# Fitting a nanobody to 3-oxoacyl-ACP reductase

A phenylalanine flanked by glycines marks a loop of our target, 3-oxoacyl-ACP reductase from Pseudomonadota, an enzyme of bacterial fatty acid synthesis. Here we compare a series of nanobody variants modelled against that loop and its surroundings. Every structure and binding effect is computed, and none has been measured.

The target sequence: MGFDFNGKRVVVAGGSRGIGRGIALAFAQSGAAVSVCARNPDSLKAVDAELRTHGHPVHTATCDLAVAEQISRYIAAAGDALGGIDILINNASGFGGGDSEAGWEAGFNVDLMATVRAGHAALPFLRQSSGGAIVNVTSIAALHPGTRTTSYAAIKAAVAHYTASHALALAPDRIRVNAVAPGSVEFPGGSWEQRKTTDPKLYEGTLRHIPFGRLGTPDDIAHAVLFLASPYAGWITGQSLVVDGGQLLT

The starting nanobody: ELQLVESGGGLVQAGGSLTVSCAASGFPVEYNPMGWSRQAPGKERELVAAIITSGATFYADTVKGRFTISRDNAKNTLYLQMNSLKPEDTAMYYCAKYDDEDDAGLEYWGQGTQVTVSG

In silico complex, binder last:
């Protein structure tokens, strides 16, 4: 049996491509009304069309997750369009940039503050839900040191810690807050697809460190997100679930 | 197919100005963080300027006030205006595309354009 989200209203912040698109489609396939935002209107138009094939309400809007006012307007519009919000998925991500100030600024303003701001904006809707839930998409980078992705890793670790603190704060409202920490995920147009040709040594080296013998897919992540958002996770809050085919263990 | 093609490099006198450009294809520059890095012989590659998707810009301390990064979304082109050039600015300049979901530190680079500052 698959998950049943009929009657649920789901917002995916950053849902037009990759992991976020996979999450949005999985919820729509499971009966949910879904809202998605992204900056790129072309990718947003494409995912809008895909979501509508499942026959449930769909809302899409452009939103720059680096800009606080755009987040507030998007969440309010999504809540109005869907008639409420039961589940918020935070899938914002900045760029790597190593230990540069540009990487720190992007990670802080996008990955961290979008998660905080979307949660704040959604809270009035989540309090009205009979089973509100938040799932934050982090990364296994949050759990392992690295020198090439220093700012990204630190910011994802901050999101992971915030997940636990936010879960504690929202427990009186019976709102659950959890995270997924993806490993290396491959999808059309993503960086790992490009690396097959532009850096095959990195691709093959990464592949060899994944005990399950393949990179992940958006569906691998989406299924874990659906579980954490479902009533089957009703006793689970403040947790970070690694979804990486064993990558972090090696 | 994804391509970044830098141009506009050349020889310039100290104190002079130069604009380098990067024509991108296969993705929209507007929706991706972009940057300029440089590498002088025998030195490590240095990120000198970045523009993130919001349009906010960031600069290395060594170039602040002298260099300006910009983009033209209609032409899908990234620019670096370099003023008050110094001999220490001599380097190969690379346009870079960053991925918004790339946690491995991978950056995609062009082939570079040489800037040489004499005097």

Residues are numbered sequentially along each chain, with no antibody numbering scheme. In the starting model, the binder's P33, I52 and Y98 gather around that phenylalanine, target F95, while other parts of CDR3 reach target S93 and the helix carrying S191 and R195. Each candidate is built on the current lead, the best design so far, and compared with it.

## Along CDR3

What happens when D99I replaces a CDR3 aspartate with isoleucine? Predicted affinity is lower, and the starting design stays. D99 rests against target S191, whereas the candidate has no reliable pose. A branched hydrocarbon may suit that polar neighbour poorly, though there are no new contacts to check this against.

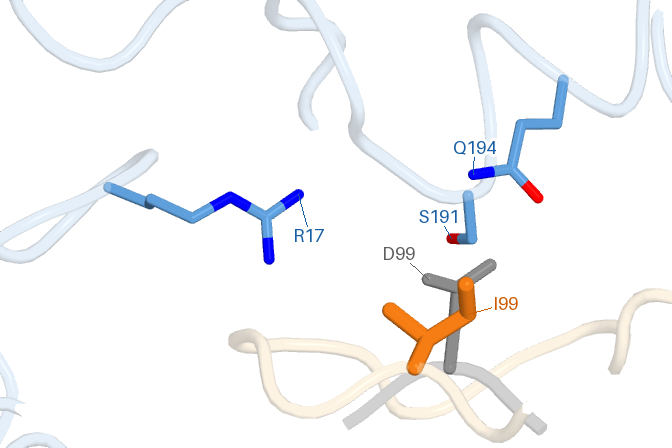
D99I near target R17, S191 and Q194, with the old side chain gray, the new one orange and target residues blue. These views use one predicted model apiece and draw its polar contacts as dashes; the discussion ignores those that don't recur across predictions.

How does E30Q/E107K, which removes acids from CDR1 and CDR3, compare? It performs about the same in silico and is not kept. Position 30 makes no lasting contact as either residue. E107 only grazes target G97, while K107 hydrogen bonds to the backbone of target G96, so a new bond need not mean a better design.

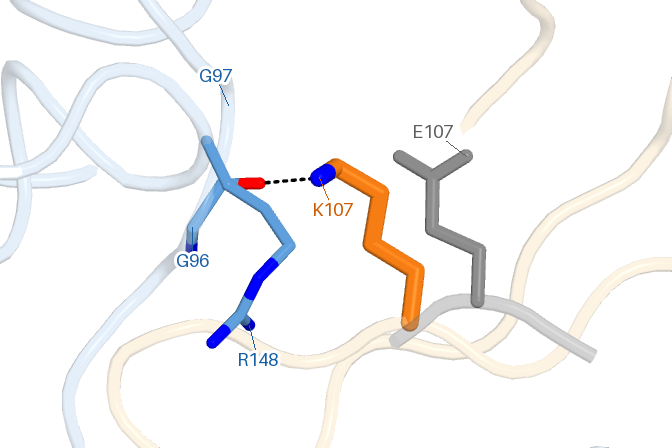
E107K beside target G96, G97 and R148.

Does adding a hydroxyl to CDR3 with A104S matter? Predicted affinity is higher, making this the current lead. Alanine merely brushes target T149 and W192, but serine settles against W192. The closer fit plausibly outweighs the loss of a hydrogen bond from the binder's D100 backbone to target S93.

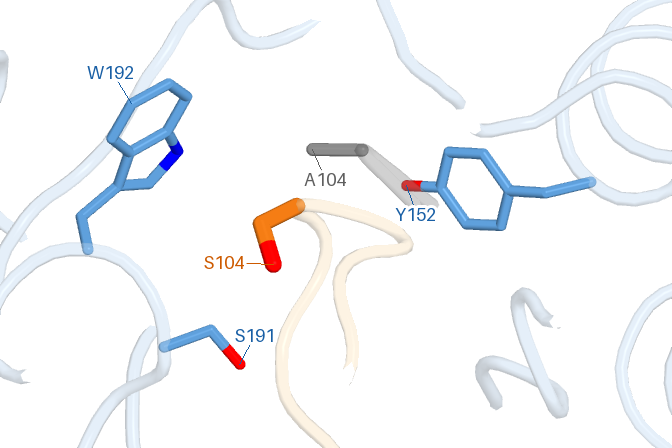
A104S among target Y152, S191 and W192, with the old binder laid onto the new pose.

What about Y108P at the end of CDR3? This candidate underperforms in silico, so tyrosine stays. In the current lead, Y108 lies against target Q194; with proline, the binder cannot be placed with confidence. Proline both removes the aromatic ring and restricts the backbone, and either could be responsible.

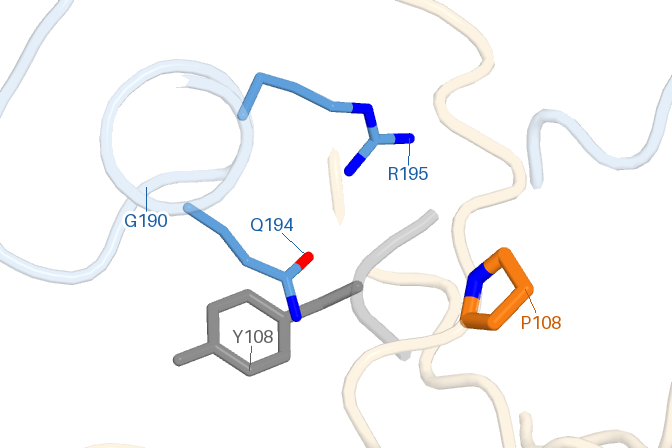
Y108P near target G190, Q194 and R195, with the variant laid onto the earlier design's pose.

## CDR2 and the flanks of CDR3

How does F58L/E107H fare, with mutations in CDR2 and CDR3? Predicted affinity is far lower, and both are dropped. F58 sits against the target's helical A102 and E105, and the E107 backbone hydrogen bonds to target R195. The candidate's pose is uncertain. Leucine may cover the helix less well than a flat ring, but the two mutations cannot be judged separately.

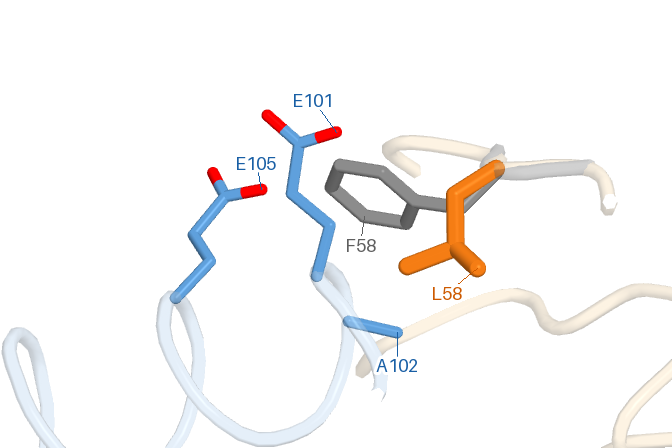
F58L near target E101, A102 and E105, with the variant laid onto the earlier design's pose.

And if D99M/E107Y swaps two CDR3 acids for larger, neutral residues? The pair underperforms in silico and is set aside. In the current lead, D99 forms a salt bridge with target R17, and E107 has its backbone bond to target R195. No dependable pose emerges for the candidate. Methionine cannot form that salt bridge, which may contribute, although tyrosine could share the blame.

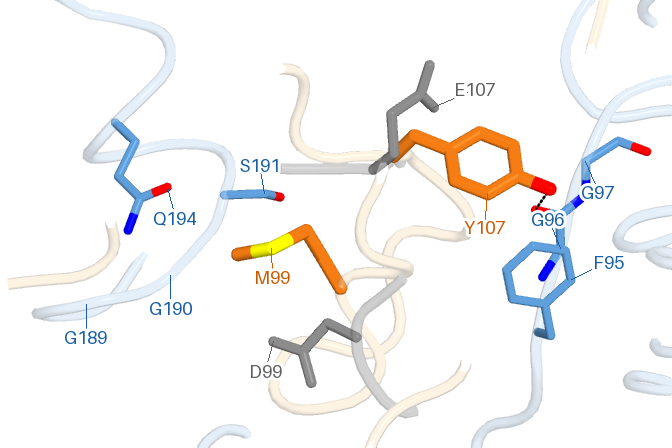
D99M/E107Y with target F95, G96, G97, G189, G190, S191 and Q194.

## The middle of CDR3

What does histidine do in place of aspartate, in D103H? It outperforms the current lead in silico by a wide margin and takes its place. D103 touches target I19, hydrogen bonds to S93 and forms a salt bridge with K156, while its backbone bonds to target Y152.

H103 keeps the I19 and Y152 contacts and also packs against target N91, S93 and V137. It hydrogen bonds to target N91 and K156 and to the backbones of N91 and T138, and its own backbone now reaches target S139. The likely advantage is a ring that fills more of this pocket while still serving its polar groups. Nearby, binder D99 takes over from D102 in bonding to target S191, and binder E101 gains a backbone bond with target I19.

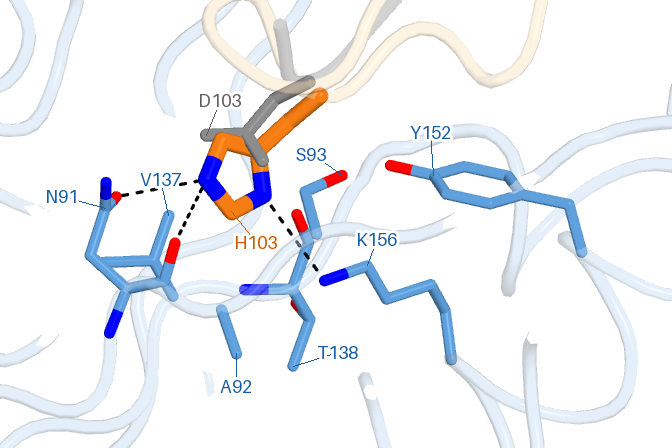
D103H among target N91, A92, S93, V137, T138, Y152 and K156.

## Around the target's F95 loop

What comes of shrinking a CDR3 aromatic with Y98T? Predicted affinity is essentially unchanged, so Y98 remains. Both residues contact target F95, and threonine adds a hydrogen bond to the backbone of target G96. That bond may simply offset the smaller packing surface.

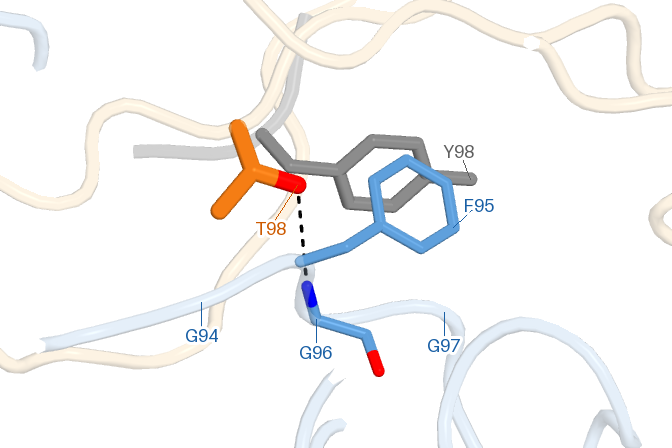
Y98T beside target G94, F95, G96 and G97.

How about P33N/Y98H, changing CDR1 and CDR3 together? Predicted affinity is higher, and both mutations join the current lead. Each position still touches target F95, and H98 adds hydrogen bonds to the backbone of target G96 through both its side chain and its backbone. Glycine leaves the main chain accessible, which suits such a partner.

Elsewhere, binder I52 regains target F95, D100 recovers its bond to target S93, and D99 trades its bond with target S191 for a salt bridge with R39. Binder H103 loses some contact with target N91. Neither mutation is tested alone, so the credit belongs to the pair.

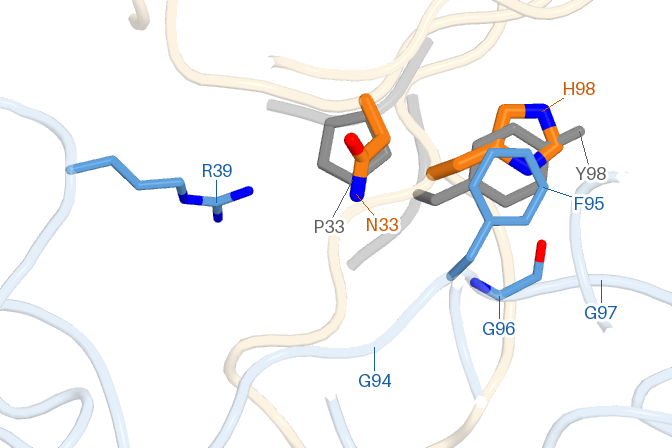
P33N/Y98H near target R39, G94, F95, G96 and G97.

What is the effect of a hydrophobic residue beside this loop, through E107L? The candidate underperforms in silico, and glutamate stays. E107 lies along target G96 and G97, with its backbone bonded to target R195. Leucine contacts target F95 and G96 instead, and the R195 bond disappears. Binder L47 gains contacts, but I52 leaves target F95 and D99 loses its salt bridge, suggesting a rearrangement that costs more than it returns.

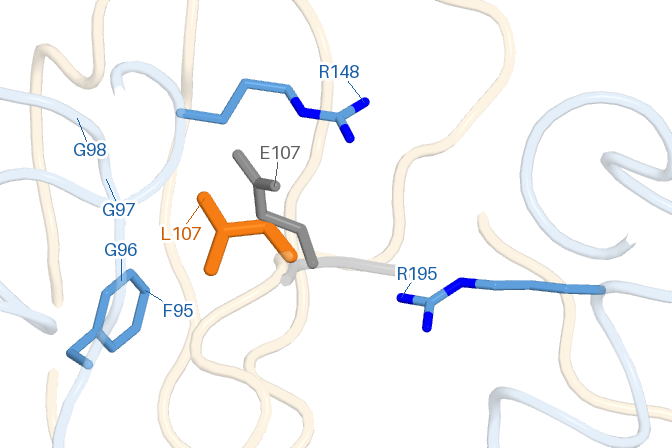
E107L among target F95, G96, G97, G98, R148 and R195.

## Near the target's arginines

What follows when D102N keeps a CDR3 residue's shape but removes its charge? Predicted affinity is much lower, so the current lead stands. D102 nestles against target F187 and W192, hydrogen bonds to W192 and forms a salt bridge with R195. Asparagine instead touches target V185 and bonds to S191. The charge appears to matter at this exact spot, since binder D99 picks up R195 without rescuing the candidate.

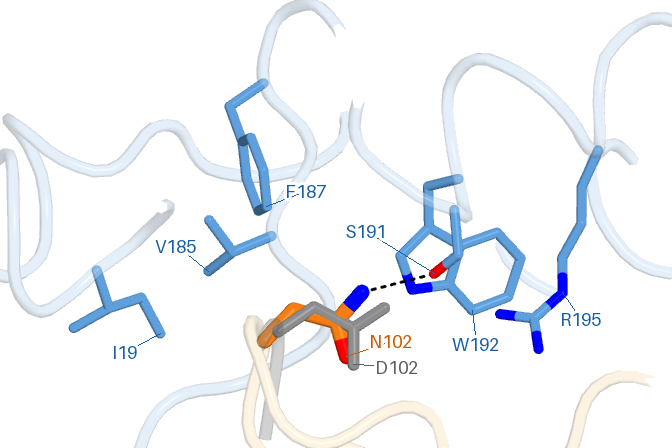
D102N among target I19, V185, F187, S191, W192 and R195.

Where does N32D/H98F land, adding an acid to CDR1 and a nonpolar ring to CDR3? It underperforms in silico and is not carried forward. N32 has no stable target contact, while D32 forms a salt bridge with target R39. Phenylalanine keeps histidine's contact with target F95 but loses the G96 hydrogen bonds, and binder A50 and I52 come away from F95. Those losses could explain the result, though either mutation may contribute.

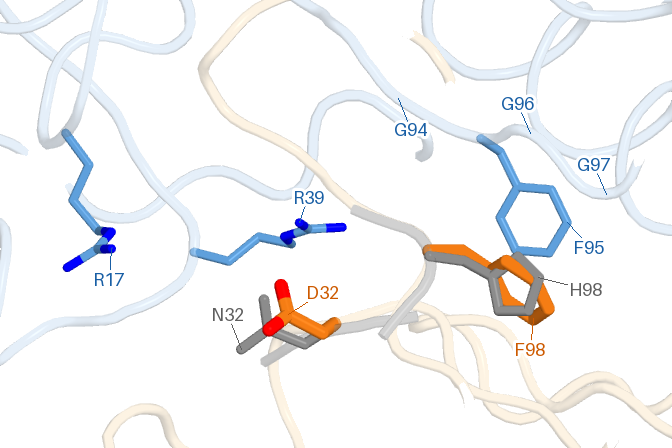
N32D/H98F near target R17, R39, G94, F95, G96 and G97.

How does the binder respond to E101V in CDR3? Predicted affinity is sharply lower, and the mutation is discarded. Glutamate both leans on target R17 and forms a salt bridge with it. Valine still touches R17, adding contact with target F187 and a backbone bond with I19, but it cannot pair with the charge. That probably matters, as may the lost links from binder D99 to target R39 and from binder D102 to target W192.

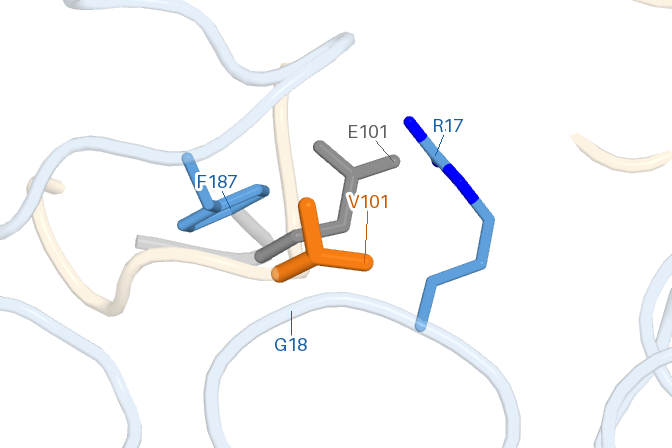
E101V beside target R17, G18 and F187.

What does N32D do by itself? It underperforms in silico, leaving asparagine in place. Neither residue holds a steady target contact here, so local contacts do not explain the result. The effect may be indirect: binder D99 loses its salt bridge with target R39, and the backbones of binder H98 and D100 lose their bonds to target G96 and S93.

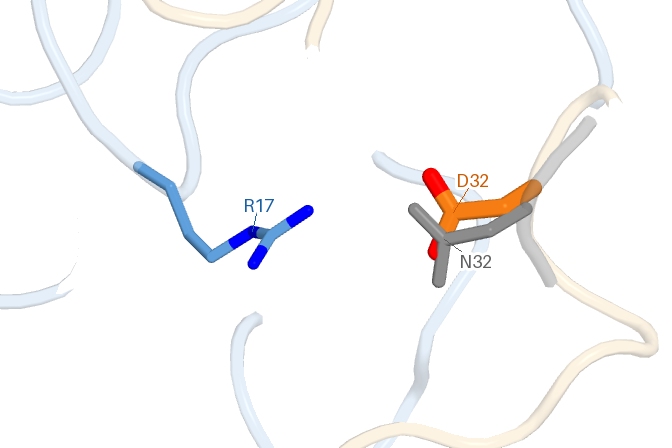
N32D with target R17.

## The whole interface

The best design of the series carries P33N/Y98H/D103H/A104S. Its predicted affinity is far higher than that of the starting nanobody, and its interface is modelled with confidence.

Its sequence: ELQLVESGGGLVQAGGSLTVSCAASGFPVEYNNMGWSRQAPGKERELVAAIITSGATFYADTVKGRFTISRDNAKNTLYLQMNSLKPEDTAMYYCAKHDDEDHSGLEYWGQGTQVTVSG

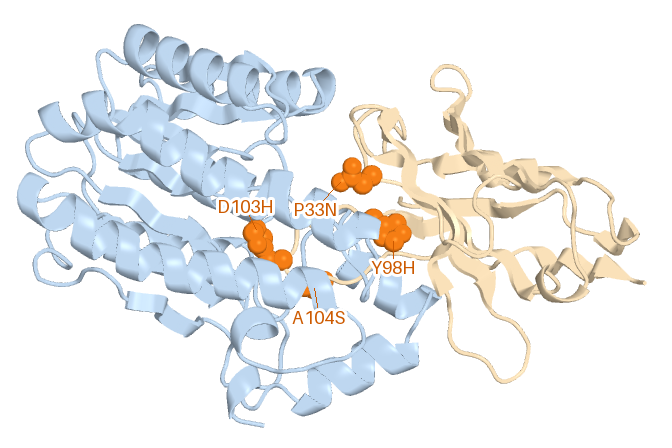
The final complex, with the target pale blue, the binder pale orange and side chains that differ from the start as orange spheres.

For this target, the predictions favor a CDR3 that combines acids with polar rings. Histidine at 103 fills the pocket by target I19, N91 and V137, and serine is preferred to alanine at 104. Glutamate at 101 and aspartate at 102 pair with target R17 and R195, while aspartate at 99 meets target R39.

Around target F95, the favored arrangement is hydrophobic packing from binder L47, A50 and I52, together with the N33 and H98 pair, whose histidine bonds to the target's backbone. Aromatics at binder positions 58 and 108 cover target helices and look worth keeping, although F58 is only changed alongside another mutation.

The predictions argue most strongly against valine at 101, asparagine at 102 and the F58L/E107H pair. They also disfavor isoleucine at 99, leucine at 107, proline at 108 and an extra acid at 32. Negative charge appears most useful where CDR3 holds it directly against a target arginine.